The target is a hemerythrin HHE cation binding domain-containing protein, or one domain of it: MDAITLLKNDHDAVEKLLEELAQSTPRAVKKRTELLEKIRVELKAHTTIEEEIFYPAFKASGNQSDDDKMYFEALEEHRAAGDLVLPDLLATPVGNEKFSGRAKVLKELVTHHADEEEKEMFPRAKKLLDKATLASLGEKMAMRKAELVKQLKSDRG

The starting design is an 84-residue minibinder: NRRELRRLLRRIIRLLRQLIERSSGRERRFFRRWLRRARRRRRRSRRRPGESEEYYLEAYVYYAGVLLYLFRAALEAARARRNQ

The two are predicted to dock like this:
């Protein structure tokens, strides 16, 4: 599986979880708790393999100012979702009135980020990186993702 | 509240205009898309919201704050890049 297909699959998985979370009611405490844990693991693993493996390869292959801007914009979007909103959501009791809104905000940020990557960065990456390179990155990212998922589940217990 | 949301959206719109002025190509199109979204949200905030929009008003204020952070960071990066 090449890097871009892997990342698109990650986007679909996390967006599905976020949609389920956004549609849940405050009374669904067990469901919200389970969804939030899955989202934490999926989102952290996804952003980490992008930052460690995919984004550096994209930046290194880039030859236009827009390539660098895509790289830096993607990193800031990761910070907003992963360092600002996700921690706020994790710290919010699932029955609290603020939880529903923060879940929607996380969904909006992640959906926007994924959409921009799929419409702009990924097509550009296919022009900059050949099929063999994308396949090699995909193998590295899949192995790294498996390690991260195991670690993240173990860290939470 | 809606008043706070409108204040934040005005600030976001100003930042986006500055970013558009300092950008070109793909980056400019990106900021123009966000400008259209911010203007649309601002127009909606002038109307009486439906019940679900009122329920999520605090979340919209929170989100606008996050977007403000993002666009300020982008502007600072654009200014720093000018020196390189």
């Amino acid at each position: 599986m090449d890097a871009i297909t892997l990342l698109k699959n990650d986007h679909d998985a996390v967006e599905k979880l976020l949609e389920e979370l956004a549609q849940s009611t405050p009374r669904a405490v067990k469901k919200r708790t389970e969804l939030l844990e899955k989202i934490r693991v999926e989102l952290k693993a996804h952003t980490t393999i992008e930052e460690e493996i995919f984004y550096p390869a994209f930046k290194a292959s880039g030859n236009q100012s827009d390539d660098d801007k895509m790289y830096f914009e993607a990193l800031e979007e990761h910070r907003a979702a992963g360092d600002l909103v996700l921690p706020d959501l994790l710290a919010t009791p699932v029955g609290n009135e603020k939880f529903s809104g923060r879940a929607k905000v996380l969904k909006e940020l992640v959906t926007h980020h994924a959409d921009e990557e799929e419409k702009e960065m990924f097509p550009r990456a296919k022009k900059l990186l050949d099929k063999a390179t994308l396949a090699s990155l995909g193998e590295k990212m899949a192995m790294r993702k498996a390690e991260l998922v195991k670690q993240l589940k173990s860290d939470r217990g | 509240n809606r008043r706070e949301l409108r204040r934040l959206l005005r600030r976001i719109i100003r930042l986006l205009r500055q970013l558009i002025e300092r950008s070109s190509g793909r980056e400019r199109r990106f900021f123009r898309r966000w400008l259209r979204r911010a203007r649309r949200r601002r127009r909606r905030s002038r109307r009486r919201p439906g019940e679900s929009e009122e329920y999520y008003l605090e979340a919209y204020v929170y989100y606008a704050g996050v977007l403000l952070y993002l666009f300020r960071a982008a502007l600072e990066a654009a200014r720093a890049r000018r020196n390189q």

The site lies on the target's helices. It mixes acidic residues such as E73, E76, E77 and E116 with basic ones such as K69 and K98 and nonpolar ones such as F72, A80, L84 and V105. All structures and outcomes here are computed, and none is measured in an experiment. Each candidate is compared with the template, the best design so far.

Would R33Q+Y62W strengthen the binder's predicted grip? The swaps lie in helices 2 and 3. The starting design has no reliable placement on the target, so neither old residue has known contacts.

Result: No, the predicted grip weakens, and the template stays. The candidate also lacks a reliable placement, so contacts cannot explain the loss.

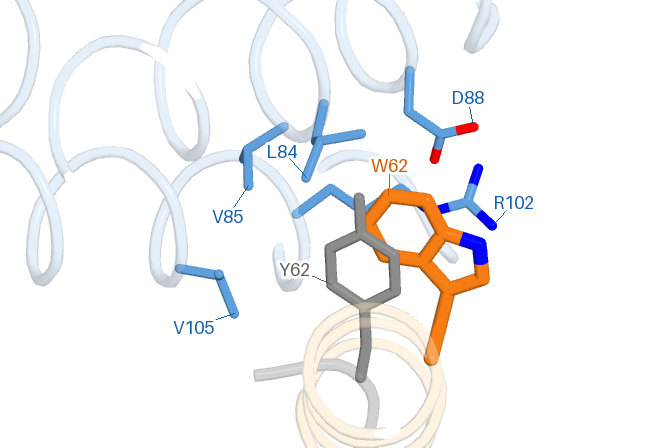
Y62W near target L84, V85, D88, R102 and V105, with the old side chain gray, the new one orange and target residues blue. These views use one predicted model apiece and draw its polar contacts as dashes; only those that persist from model to model count as bonds in the text.

Is F30Y, in helix 2, worth making? With the template's position uncertain, F30 has no identifiable partners.

Result: Probably, yes. A gain in binding is predicted, and this becomes the template. Y30 rests against target E73 and E116 and hydrogen-bonds to target E77. The added hydroxyl likely gives the ring a polar anchor on this acidic surface.

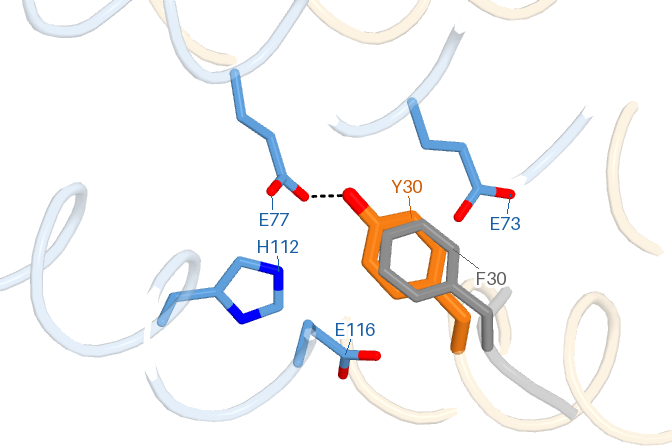
F30Y with target E73, E77, H112 and E116.

Gain, loss or no change from A77R? The binder's A77, in helix 3, has no consistent contact with the target.

Result: A large predicted gain, and the swap is kept. R77 lies against target F72 and forms a salt bridge with target E76. Arginine probably suits the spot by offering both a long stem for packing and a positive tip. Binder Y69 also gains a hydrogen bond to target E76 and binder L70 reaches target A80, while binder Y30 leaves target E73.

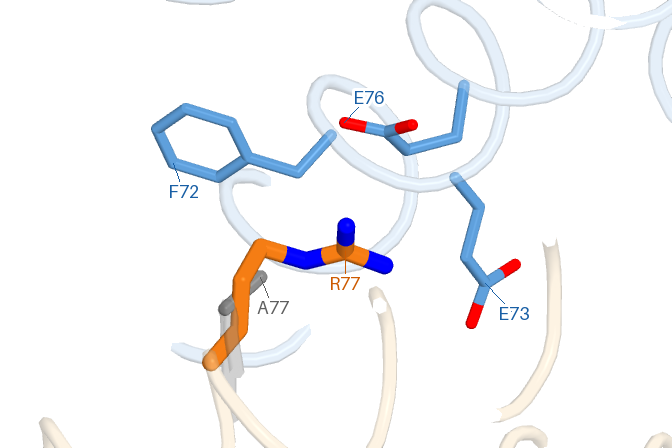
A77R with target F72, E73 and E76.

Is the E58Y+R77M variant worth pursuing for binding? In helix 3, E58 packs and pairs with target K98, though it sits near the like-charged target E97. Binder R77 holds target F72 and E76.

Result: No, it is predicted to bind much worse and is dropped. Y58 still touches target K98, and M77 touches target F72 and E76, but both salt bridges vanish, as does binder Y69's hydrogen bond. Lost charge pairing is a likely cause, though the swaps' shares cannot be separated.

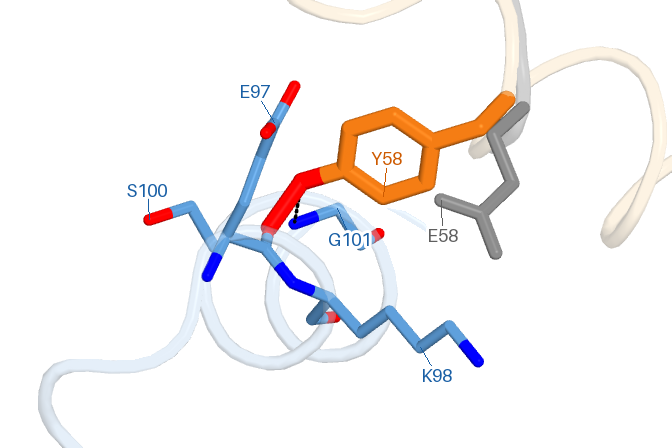
E58Y with target E97, K98, S100 and G101.

Would ordering R26Y+R33H+W34T give a better binder? In helix 2, R26 forms salt bridges with target D66 and E73 and lies against target M70 and E120. R33 pairs with target E116, and W34 leans on target H112.

Result: No, a worse binder is predicted, so the template stands. Y26 packs broadly and makes a backbone hydrogen bond with target D66, while H33 and T34 hydrogen-bond to target E116 and H112, respectively. These contacts, and a new salt bridge from binder R37 to target D115, may not repay the loss of two arginines and a large ring.

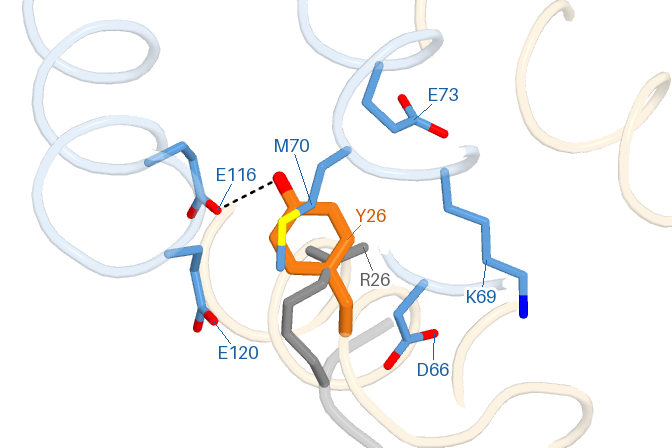
R26Y with target D66, K69, M70, E73, E116 and E120.

Does R77L reduce the binder's predicted affinity? R77 packs against target F72 and pairs with target E76.

Result: Yes, predicted affinity falls, and arginine stays. L77 keeps the F72 contact but cannot form the salt bridge, and binder Y69 and A73 also lose touch with target E76. Together with the alanine and methionine versions, this suggests that nonpolar packing alone falls short here.

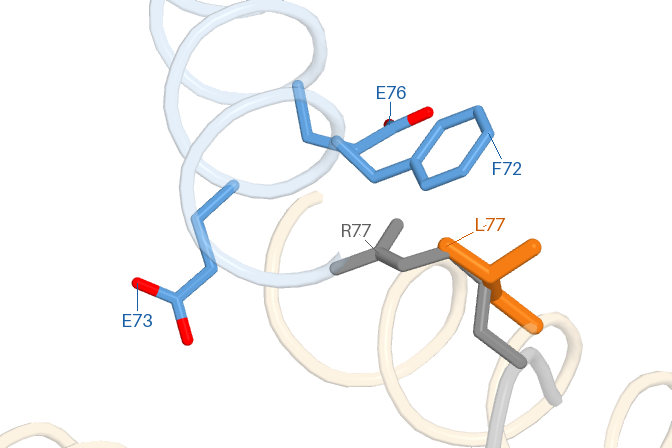
R77L with target F72, E73 and E76.

Would L70M+A74L strengthen the predicted grip? In helix 3, L70 touches target E76, E77 and A80, while A74 makes no lasting contact.

Result: Yes, modelled binding strengthens, and both swaps enter the template. Binder M70 lies along target E76 and E77, and L74 reaches target E73 and E76. Covering the carbon stems of these glutamates may help, though neither swap is tested alone. Binder Y69's hydrogen bond to target E76 disappears, so it seems dispensable.

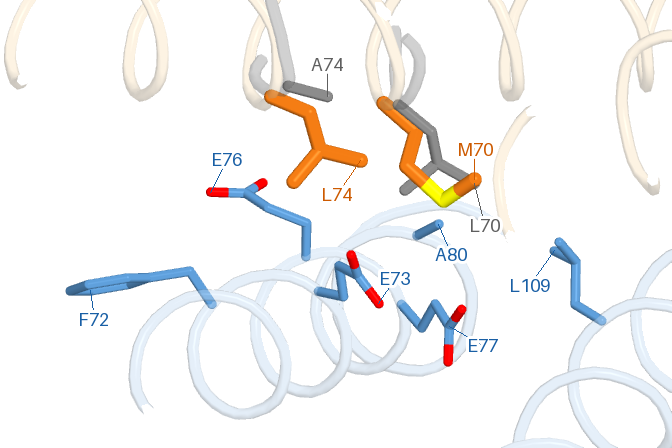
L70M+A74L with target F72, E73, E76, E77, A80 and L109.

Is I12L+V66I+Y69I worth making? I12, in helix 1, has no regular target partner. In helix 3, V66 touches target A80 and V85, and Y69 touches target L84.

Result: Probably, yes. Binding is predicted to improve, and all three swaps carry forward. I66 adds target L84 to the valine's contacts, I69 stays on L84, and L12 remains out of contact. The isoleucines plausibly fit this nonpolar patch more closely, but the credit belongs to the set.

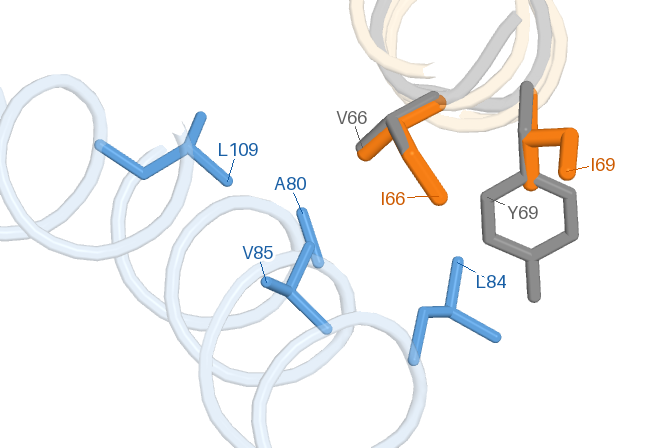
V66I+Y69I with target A80, L84, V85 and L109.

Gain, loss or no change from Y56F+E58D? In helix 3, Y56 rests on target S100 and G101, and E58 now only packs against target K98.

Result: Essentially no predicted change, so the template stays. F56 keeps both contacts and adds target K104, while the shorter D58 loses hold of K98. Either both changes matter little or they offset each other.

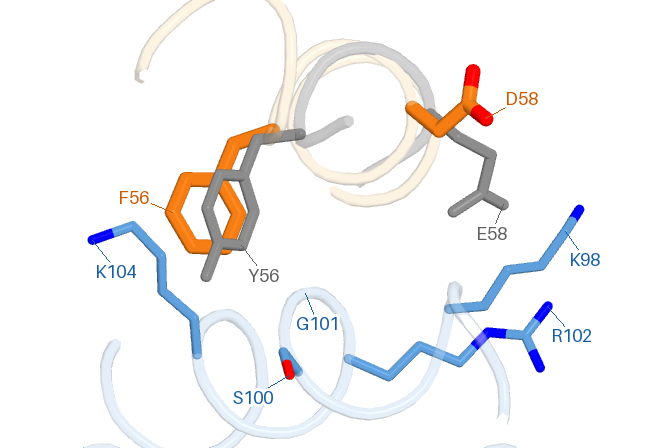
Y56F+E58D with target K98, S100, G101, R102 and K104.

Is the Y30K+A59I variant worth pursuing for binding? Y30 touches target E73, E77 and E116, with a hydrogen bond to E77. A59, in helix 3, sits against target G101.

Result: Not for binding, which is predicted to stay about level, and the template is unchanged. K30 forms salt bridges with target E73 and E77 and still touches E116, while I59 stays on target G101. Binder R37's hydrogen bond to target H112 and binder Y56's contact with G101 are lost. Lysine's charge may stand in for tyrosine's hydroxyl as a partner for the acids.

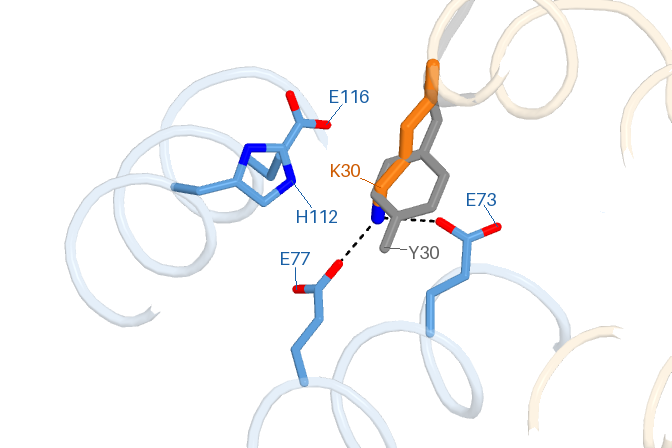
Y30K with target E73, E77, H112 and E116.

Would ordering Y56F alone give a better binder? Y56 lies over target S100 and G101.

Result: No, an equivalent binder is expected, and tyrosine stays. F56 makes the same contacts, so the hydroxyl appears unnecessary. This also suggests that E58D has little effect in the earlier pair.

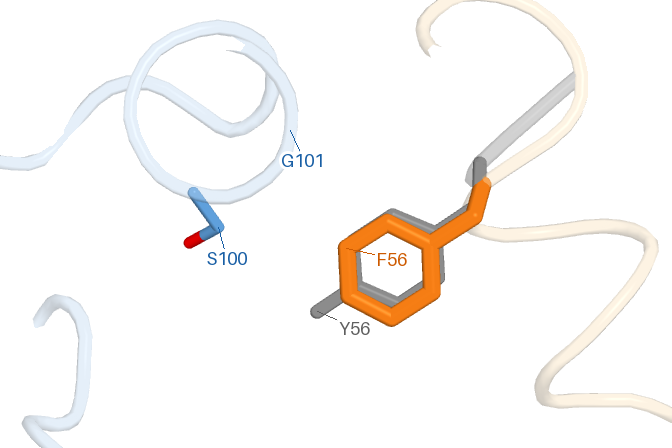
Y56F with target S100 and G101.

Does E27K reduce the binder's predicted affinity? E27, in helix 2, packs and forms a salt bridge with target K69, but is also near the acidic target D66 and E73.

Result: Yes, predicted affinity drops sharply, and the swap is rejected. K27 still touches target K69, now with like charges together, and binder R37 loses its hydrogen bond to target H112. Pairing with K69 apparently matters more than relieving repulsion from the nearby acids.

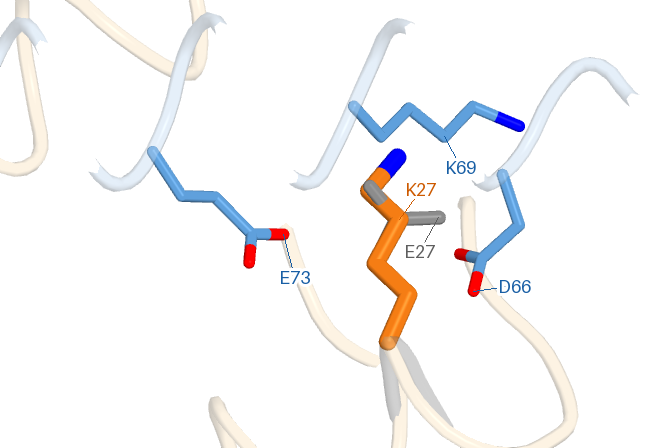
E27K with target D66, K69 and E73.

Would Y63F strengthen the predicted grip? Y63, in helix 3, nestles against target V105, E108 and L109.

Result: No, modelled binding stays roughly where it was, and so does the template. F63 touches the same residues, suggesting that the ring does the work.

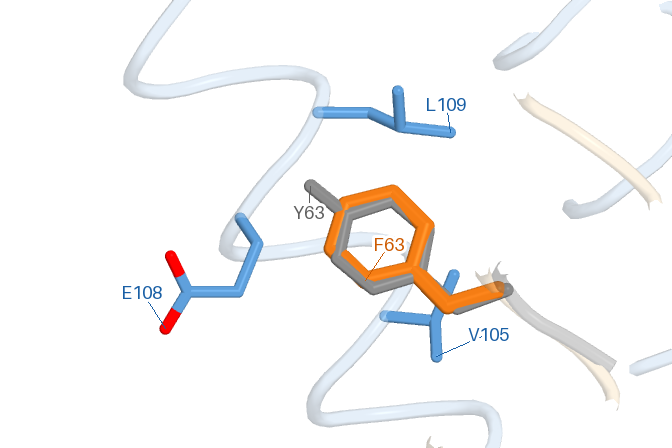
Y63F with target V105, E108 and L109.

Is N83A worth making? N83 sits in a loop at the binder's end, with no persistent target contact.

Result: Not for binding, since no real change is expected, and it is not adopted. A83 also stays clear of the target, which probably explains the indifference.

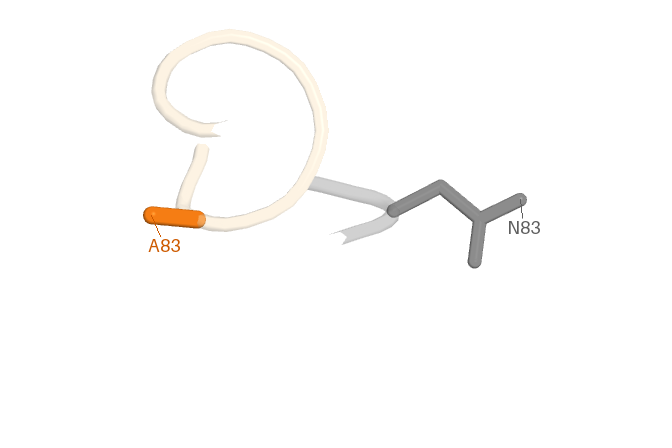
N83A, with the old binder overlaid on the new pose and no target residue near enough to draw.

Gain, loss or no change from Y55W+L74Y? In helix 3, Y55 has no dependable contact, and L74 lies against target E73 and E76.

Result: A predicted loss, so neither swap is kept. W55 reaches target G101 and K104, while Y74 adds target F72 and a hydrogen bond to the backbone of target E73. However, binder R77 loses its salt bridge to target E76, and binder Y56 leaves target G101. The larger rings may displace useful neighbors.

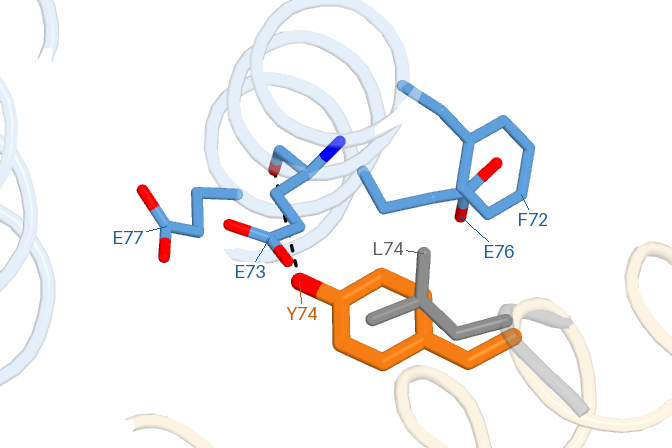
L74Y with target F72, E73, E76 and E77.

Is the E27A+A73V+R77S variant worth pursuing for binding? Binder E27 pairs with target K69, binder A73 in helix 3 touches target E76, and binder R77 holds target F72 and E76.

Result: No, it is predicted to bind far worse and is discarded. It no longer settles reliably on the target, so no new contacts can be assigned. Removing two salt bridges is a plausible cause, and the valine's role is unknown.

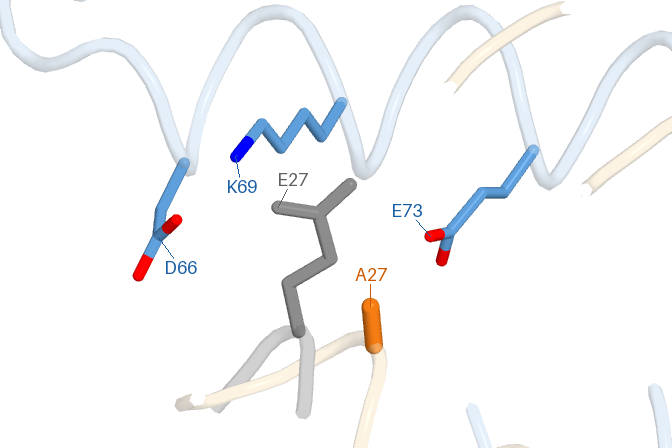
E27A with target D66, K69 and E73.

The best design overall carries I12L+F30Y+V66I+Y69I+L70M+A74L+A77R. It is predicted to bind far better than the start, with a confidently modelled interface: NRRELRRLLRRLIRLLRQLIERSSGRERRYFRRWLRRARRRRRRSRRRPGESEEYYLEAYVYYAGILLIMFRALLERARARRNQ

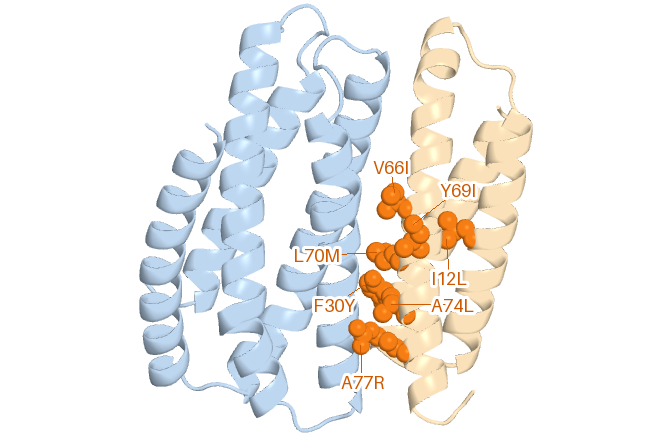
The final complex, with the target pale blue, the binder pale orange and side chains that differ from the start as orange spheres.

The predictions favor a binder that meets this target with helices 2 and 3, matching charges locally. The clearest preferences are arginine at binder position 77, for target F72 and E76, and glutamate at 27, for target K69. Position 30 seems to need a partner for target E77, either tyrosine or, as tested alongside A59I, lysine. Binder R26, R33 and W34 are best kept as a group, facing target D66, E73, E116 and H112.

Along helix 3, the predictions favor medium-sized nonpolar side chains: binder I66 and I69 on the patch around target L84, and binder M70 and L74 along the target's glutamates. Tyrosine or phenylalanine serves at binder positions 56 and 63. Binder Y62 packs among target V85, R102 and V105 and hydrogen-bonds to target D88, though it is never tested alone.

The changes to avoid are a positive charge at binder position 27, an uncharged residue at 77, and the bulky pair Y55W+L74Y. Added packing tends not to raise predicted binding when it comes at the cost of a salt bridge.